# Mutating a nanobody against prefoldin subunit 4

The starting design was a 116-residue nanobody modelled against probable prefoldin subunit 4 from Eimeriidae. It lay along a target helix and reached the loops near both ends of the target chain.

Target sequence: MASEIDVSEEAQKRLCRFSYLSHSIGTMEERLAVLKKKITALSDASEEVEVSFTDDDLWIKVGQSCYVQQSADGVQEHLSAAQEETRAELRKLDNTLAAYRSEMLELKAKLYAEFGNRVNLDK

Starting nanobody: QVQLQESGGGLVQPGGSLRLSCAASGDVSSIIFVGWYRQSPGKQRELVATINSGGSTYHVYSVKGRFTISRENAKNAWYLQMNSLKPEDTGVYYCHAFSRSYGQSWGQGTQVTVSS

Predicted structure:
Amino acid sequence: MASEIDVSEEAQKRLCRFSYLSHSIGTMEERLAVLKKKITALSDASEEVEVSFTDDDLWIKVGQSCYVQQSADGVQEHLSAAQEETRAELRKLDNTLAAYRSEMLELKAKLYAEFGNRVNLDK
Amino acid sequence: QVQLQESGGGLVQPGGSLRLSCAASGDVSSIIFVGWYRQSPGKQRELVATINSGGSTYHVYSVKGRFTISRENAKNAWYLQMNSLKPEDTGVYYCHAFSRSYGQSWGQGTQVTVSS
Repeated sequence: MASEIDVSEEAQKRLCRFSYLSHSIGTMEERLAVLKKKITALSDASEEVEVSFTDDDLWIKVGQSCYVQQSADGVQEHLSAAQEETRAELRKLDNTLAAYRSEMLELKAKLYAEFGNRVNLDK
Repeated sequence: QVQLQESGGGLVQPGGSLRLSCAASGDVSSIIFVGWYRQSPGKQRELVATINSGGSTYHVYSVKGRFTISRENAKNAWYLQMNSLKPEDTGVYYCHAFSRSYGQSWGQGTQVTVSS
């Protein structure tokens, strides 16, 4: 009876790659959401500093009762650097994610051609 | 569903041996193959070895001859015997099962550290 699935070595490798890609895509999507929230928070902070700008230094709360004196330009440079770093990570993540999704689609096609509905790949 | 629990990790010197175990529970009859992956700090999770329901195995080149994947049907358990360990084998080792009904399942990982 041919109903038992006996997975060839090549099919094992493809299913293993599919499993890795599926897990990695999920992890990267979670990281992407975190980075998008960080970009929004940094943009909000930069706008708040911009509307508060004067020639005087700013007092920035860094804890419940701790303040640090910084110029508005110094704060904006720090925020701009953090934004650029975050956007760079986001771009790299987007590129990798797109490549993994494309590879996973190709693997799904090969696996469905070999196994049909005998294997659930829509997890 | 399928649940996996790894054990057997630890600290060993180069040249030493460890045996990792993976115990499966739940719908274990749906499992079509089991594998071990590892992840070193700062690197991607990579395949180490697989074994299917018929007992056919595959080992990646870097561990071939040193690591052996095996299964014990009576206990719904799979093993990775790791011999001649090297510092580059250091990482978290994950058990993986692929179910025809439920797709992939992963354990939480067990740390293997190879250091003098």

All structures and outcomes here were computed, and none was tested experimentally. Residues are numbered sequentially along each chain, without an antibody numbering scheme.

The binder's CDR1 and CDR2 faced the target from Ile5 to Cys16, while CDR3 bridged the helix and the loop around target Asn120. Framework residues Tyr37, Gln44, Arg45, Leu47 and Trp106 lined the target helix from Cys16 to His23. Each variant was built on the best design so far, called the incumbent.

## Ser56Gly and Phe98Leu

Binder Ser56 only grazed target Gln12, whereas Phe98 nestled among target Leu15, Phe18, Val119 and Leu121. Put simply, the pair was predicted to make the binder stick less tightly, and the starting design stayed. No reliable pose emerged, but leucine may have been too small for that hydrophobic patch.

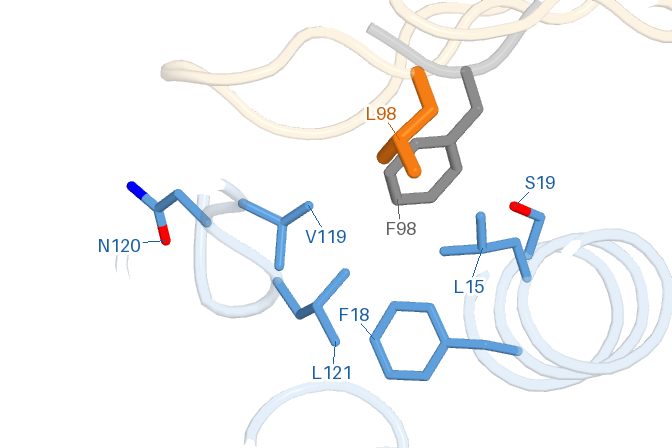
Phe98Leu is shown with the old side chain gray, the new one orange, and target residues including Leu15, Phe18 and Leu121 blue. These views use one predicted model apiece and draw its polar contacts as dashes; the text follows the consensus of the predictions, so the two can differ.

## Phe33Ile and Phe98Val

Binder Phe33 rested against target Leu15 and Cys16, adjoining the patch covered by Phe98. With both mutations included, the binder was expected to underperform the incumbent, so they were dropped. Its placement was uncertain; removing both rings plausibly left too little nonpolar surface buried.

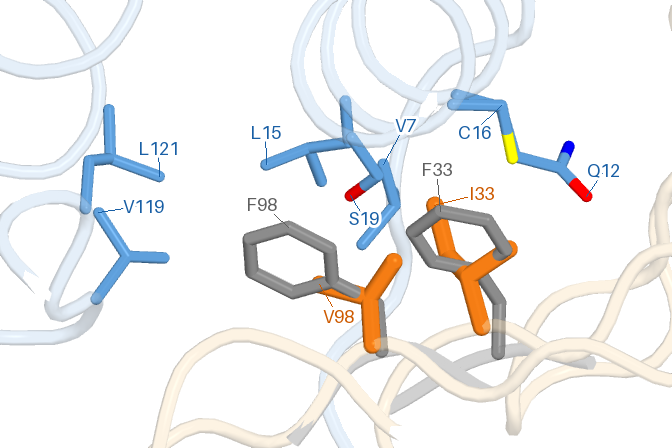
Phe98Val and Phe33Ile appear with target Leu15, Cys16, Val119 and Leu121.

## Ser56Glu and Arg100Gly

Binder Ser56 skimmed target Gln12, while Arg100 touched target Ile5 and shared a backbone hydrogen bond with target Asn120. Computed scoring placed the variant about level with the incumbent, which stayed. There was no dependable pose, but the tolerance of glycine suggested that the arginine side chain contributed little.

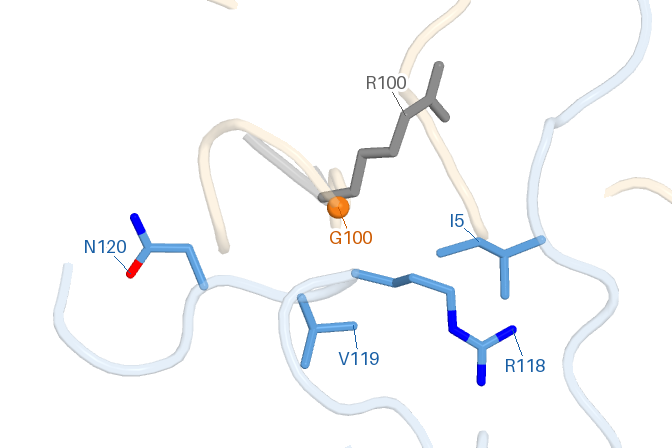
Arg100Gly is drawn beside target Ile5, Arg118, Val119 and Asn120.

## Tyr58Trp and Phe98Leu

Binder Tyr58 lay against target Glu9 and Lys13, and Phe98 occupied the hydrophobic patch. For this variant, the interface was predicted to bind worse, and neither mutation was kept. Its contacts could not be established, though another setback involving leucine pointed toward the loss of Phe98.

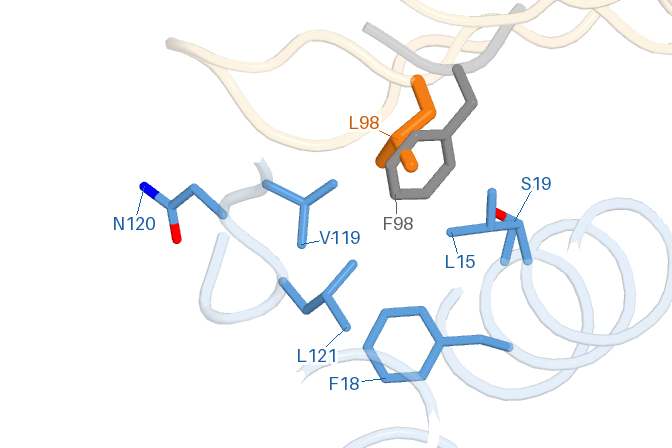
Phe98Leu is shown with target Leu15, Phe18, Val119 and Leu121.

## Phe33Leu and Ile51Leu

Binder Phe33 contacted target Leu15 and Cys16, while Ile51 scarcely reached target Gln12. Applied together, the mutations were predicted to benefit binding, and the variant became the incumbent.

Leu33 lay against target Gln12 and Leu15, and Leu51 remained marginal. Binder Asn52 gained contact with target Val7 and a hydrogen bond to Gln12, while binder Thr50 lost its bond to that glutamine and some framework packing disappeared. A smaller residue 33 may have let CDR2 settle differently, although neither mutation was tested alone.

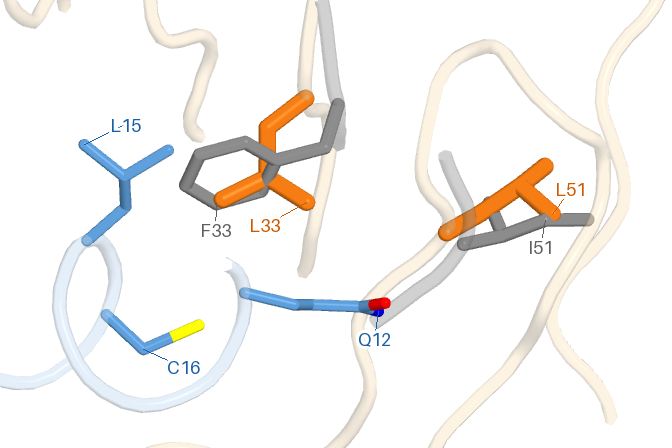
Phe33Leu and Ile51Leu appear beside target Gln12, Leu15 and Cys16.

## Thr50Asn and Tyr58Phe

Binder Thr50 now touched target Gln12 and Cys16, and Tyr58 leaned on target Lys13. With these mutations, the binder was expected to bind less avidly, so the incumbent held. Asn50 hydrogen-bonded to target Gln12, but the mutated positions no longer packed against Cys16 and Lys13. The new bond apparently did not repay that loss.

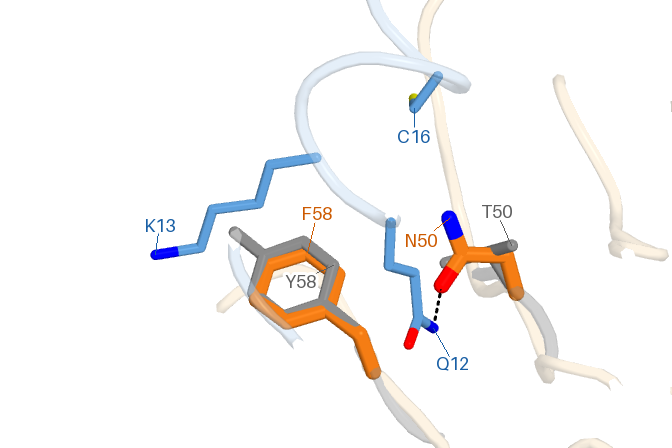
Thr50Asn and Tyr58Phe are drawn with target Gln12, Lys13 and Cys16.

## Leu51Ile and Phe98Tyr

Binder Leu51 brushed target Gln12, and Phe98 sat against target Leu15, Phe18 and Leu121. In short, the modelled binder stuck far less tightly, and the variant was discarded. No trustworthy pose was found. Since isoleucine merely restored the original residue, the likelier cause was tyrosine's hydroxyl, which is costly to bury among nonpolar groups.

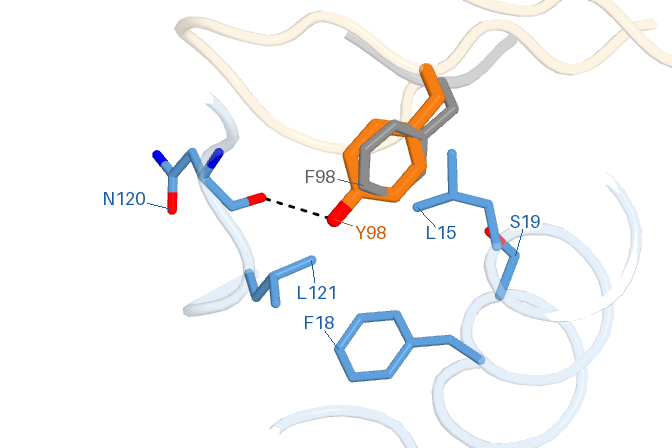
Phe98Tyr is shown with target Leu15, Phe18 and Leu121.

## Ser53Thr and Gly103Ala

Binder Ser53 lightly touched target Ser3, Ile5 and Val7, and Gly103 grazed target Asn120. As long as it carried this pair, the binder was predicted to fall far short of the incumbent, which remained. The pose was unresolved, so crowding by either added methyl group was only a possible explanation.

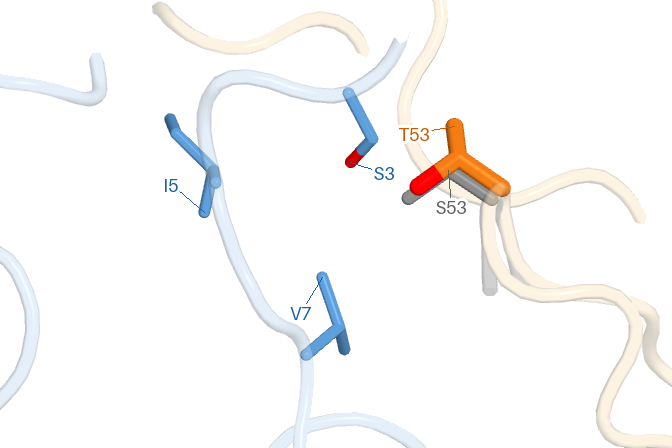
Ser53Thr is laid onto the earlier design's pose, near target Ser3, Ile5 and Val7.

## Leu33Ile and Ser53Thr

Binder Leu33 contacted target Gln12 and Leu15, while Ser53 skirted the target's N-terminal loop. Scoring placed this variant's predicted binding above the incumbent's, and both mutations were carried forward.

Ile33 kept the contact with target Leu15, and Thr53 remained peripheral. Binder Thr50 regained its hydrogen bond to target Gln12, while Asn52 lost its packing against target Val7. These shifts did not clearly explain the gain, but the acceptance of Thr53 cast suspicion on Gly103Ala in the previous variant.

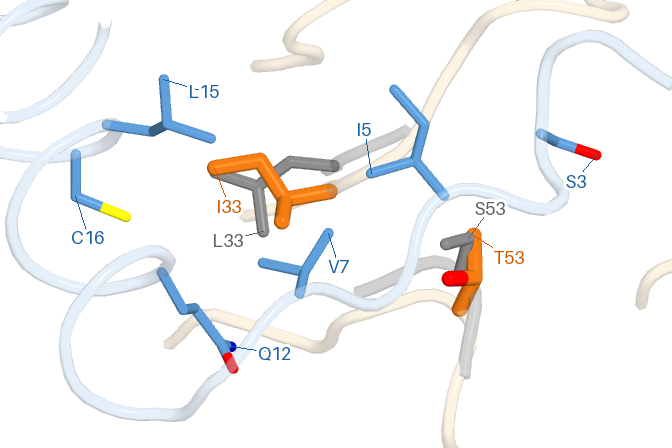
Leu33Ile and Ser53Thr appear with target Ser3, Ile5, Gln12 and Leu15.

## Ile33Phe and Phe98Glu

Binder Ile33 and Phe98 both touched target Leu15, with Phe98 also reaching target Phe18 and Leu121. For this variant, the computed interface bound far worse, and the incumbent stayed. No pose could be trusted, but putting a carboxylate into a hydrophobic patch probably carried a heavy desolvation cost.

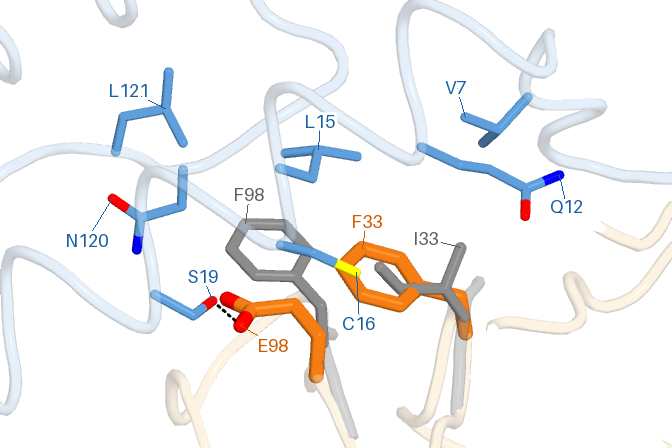
Phe98Glu and Ile33Phe are drawn with target Leu15, Cys16 and Leu121.

## Ile32Trp and Arg100Tyr

Binder Ile32 lay against target Val7 and Leu15, and Arg100 against target Ile5 and Arg118. Applied to this binder, the pair was predicted to be detrimental and was not kept.

Trp32 added target Ile5, Phe115 and Val119 to its contacts and hydrogen-bonded to the backbone of target Ala2. Tyr100 touched Ala2 and preserved the backbone bond to target Asn120. The broader contacts did not explain the decline, though fitting such bulky rings may have introduced strain.

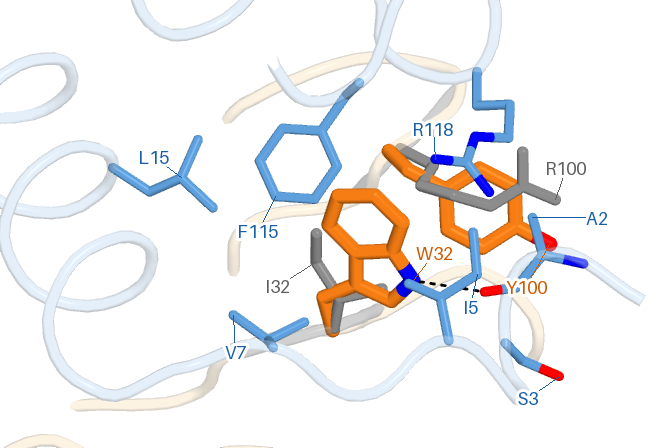
Ile32Trp and Arg100Tyr are shown with target Ala2, Ile5, Val7 and Phe115.

## Ile31Phe and Ser56Tyr

Binder Ile31 hardly reached target Ser3, and the backbone of Ser56 hydrogen-bonded to target Gln12. With these mutations, the binder was expected to bind much as before, leaving the incumbent in place. Phe31 stayed marginal, and Tyr56 lay against target Glu9 and Gln12. Lost packing against target Arg118 and Ser19 may have offset that addition.

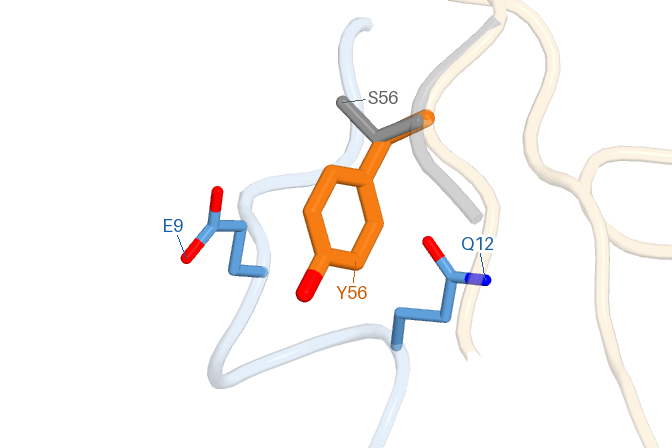
Ser56Tyr appears beside target Glu9 and Gln12.

## Asn52Gly and Tyr102Asp

Binder Asn52 hydrogen-bonded to target Gln12 and the backbone of target Val7, while Tyr102 brushed target Lys123. Put simply, the pair made the modelled binder stick far less tightly, and it was rejected. Gly52 lost those bonds, and Asp102 remained peripheral. Neighbouring residues gained contacts, but these probably could not replace the asparagine's amide.

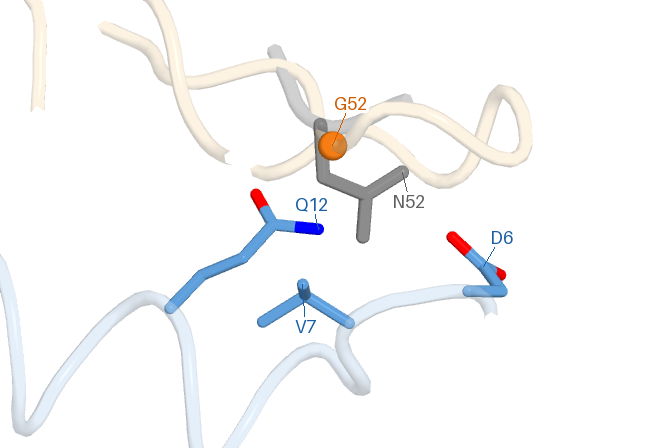
Asn52Gly is drawn with target Asp6, Val7 and Gln12.

## Tyr58Trp and Arg100Met

Binder Tyr58 rested on target Lys13, and Arg100 on target Ile5 and Arg118. With both mutations included, the binder was predicted to outbind the incumbent, and so replaced it.

Trp58 made no consistent target contact. Met100 settled among target Ile5, Phe115, Arg118 and Val119, keeping the backbone bond to Asn120. Binder Thr53 gained a hydrogen bond to the target's Ile5 backbone, and binder Asn52 and Phe98 regained packing. Flexible, uncharged methionine plausibly suited this largely nonpolar site, where arginine had faced another positive charge, though its effect was not isolated.

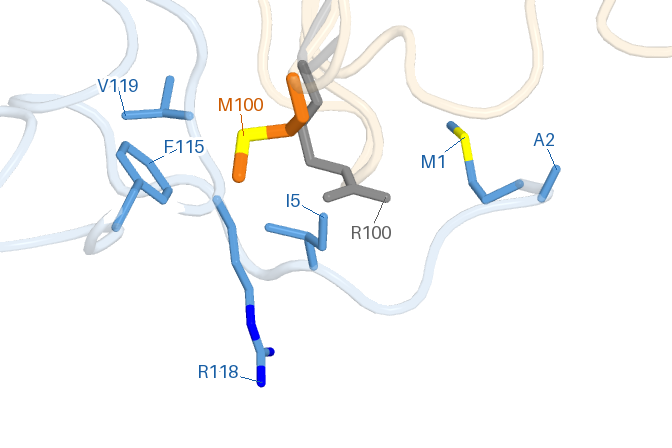
Arg100Met is shown with target Ile5, Phe115, Arg118 and Val119.

## Gly54Ser and Gly103His

Binder Gly54 had no lasting target contact, and Gly103 just reached target Asn120. Computed scoring placed the pair far below the incumbent, which stayed. No reliable pose emerged. As with the earlier alanine, position 103 may have lacked room for a side chain or needed glycine's backbone flexibility.

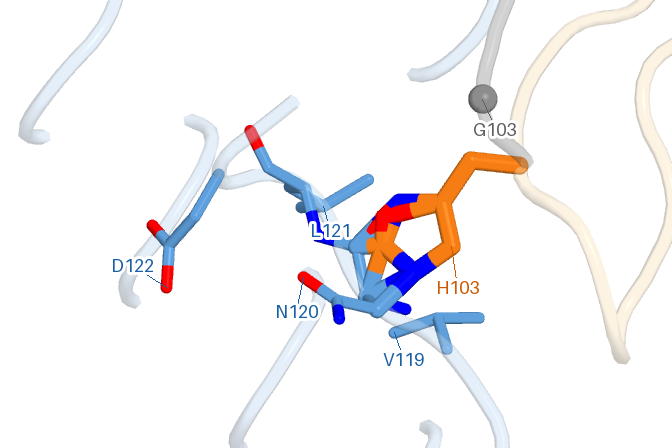
Gly103His appears beside target Val119, Asn120, Leu121 and Asp122.

## Thr53Ser and Gly54Arg

Binder Thr53 hydrogen-bonded to the backbone of target Ile5, while Gly54 had no regular partner. For this variant, the interface was predicted to bind about the same, and the incumbent remained. Ser53 lost that bond but touched target Met1, and Arg54 formed a salt bridge with target Asp6. The gains and the loss may have cancelled.

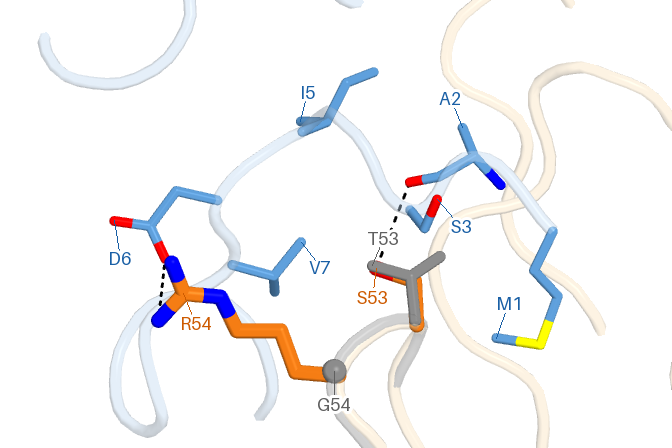
Thr53Ser and Gly54Arg are drawn with target Met1, Ile5 and Asp6.

## Phe33Ile, Ile51Leu, Ser53Thr, Tyr58Trp and Arg100Met together

The best design was the variant that introduced Tyr58Trp and Arg100Met while retaining Ile33, Leu51 and Thr53. Its predicted binding was far better than the starting design's, and its interface was modelled with confidence.

Final nanobody: QVQLQESGGGLVQPGGSLRLSCAASGDVSSIIIVGWYRQSPGKQRELVATLNTGGSTWHVYSVKGRFTISRENAKNAWYLQMNSLKPEDTGVYYCHAFSMSYGQSWGQGTQVTVSS

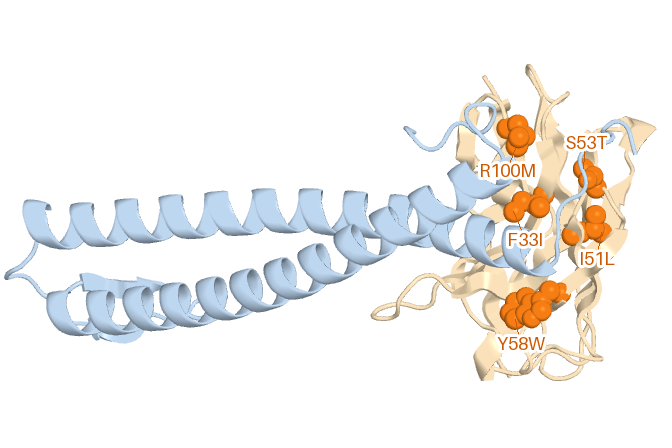
The final complex shows the target in pale blue and the binder in pale orange, with side chains that differ from the start as orange spheres.

## What this target wanted from a binder

The predictions favored a hydrophobic centre, with binder Phe98 against target Leu15, Phe18, Val119 and Leu121. Around it they preferred aliphatic side chains at binder positions 32 and 33, and methionine at 100, reaching target Ile5 and Phe115.

They also favored keeping the binder's Asn52 amide bonded to target Val7 and Gln12. Other contacts persisted without their residues being mutated: binder His96, Ser101 and Gln104 hydrogen-bonded to target Ser19, Asn120 and Ser22, respectively, and the framework still lined the helix. Binder positions 31 and 56 appeared more tolerant of change.

The predictions disfavored variants with smaller, hydroxylated or charged replacements for binder Phe98, with Asn52 or Gly103 replaced, or with bulky rings at both 32 and 100. Because every mutation came with a partner, these preferences remained inferences, best supported at position 98.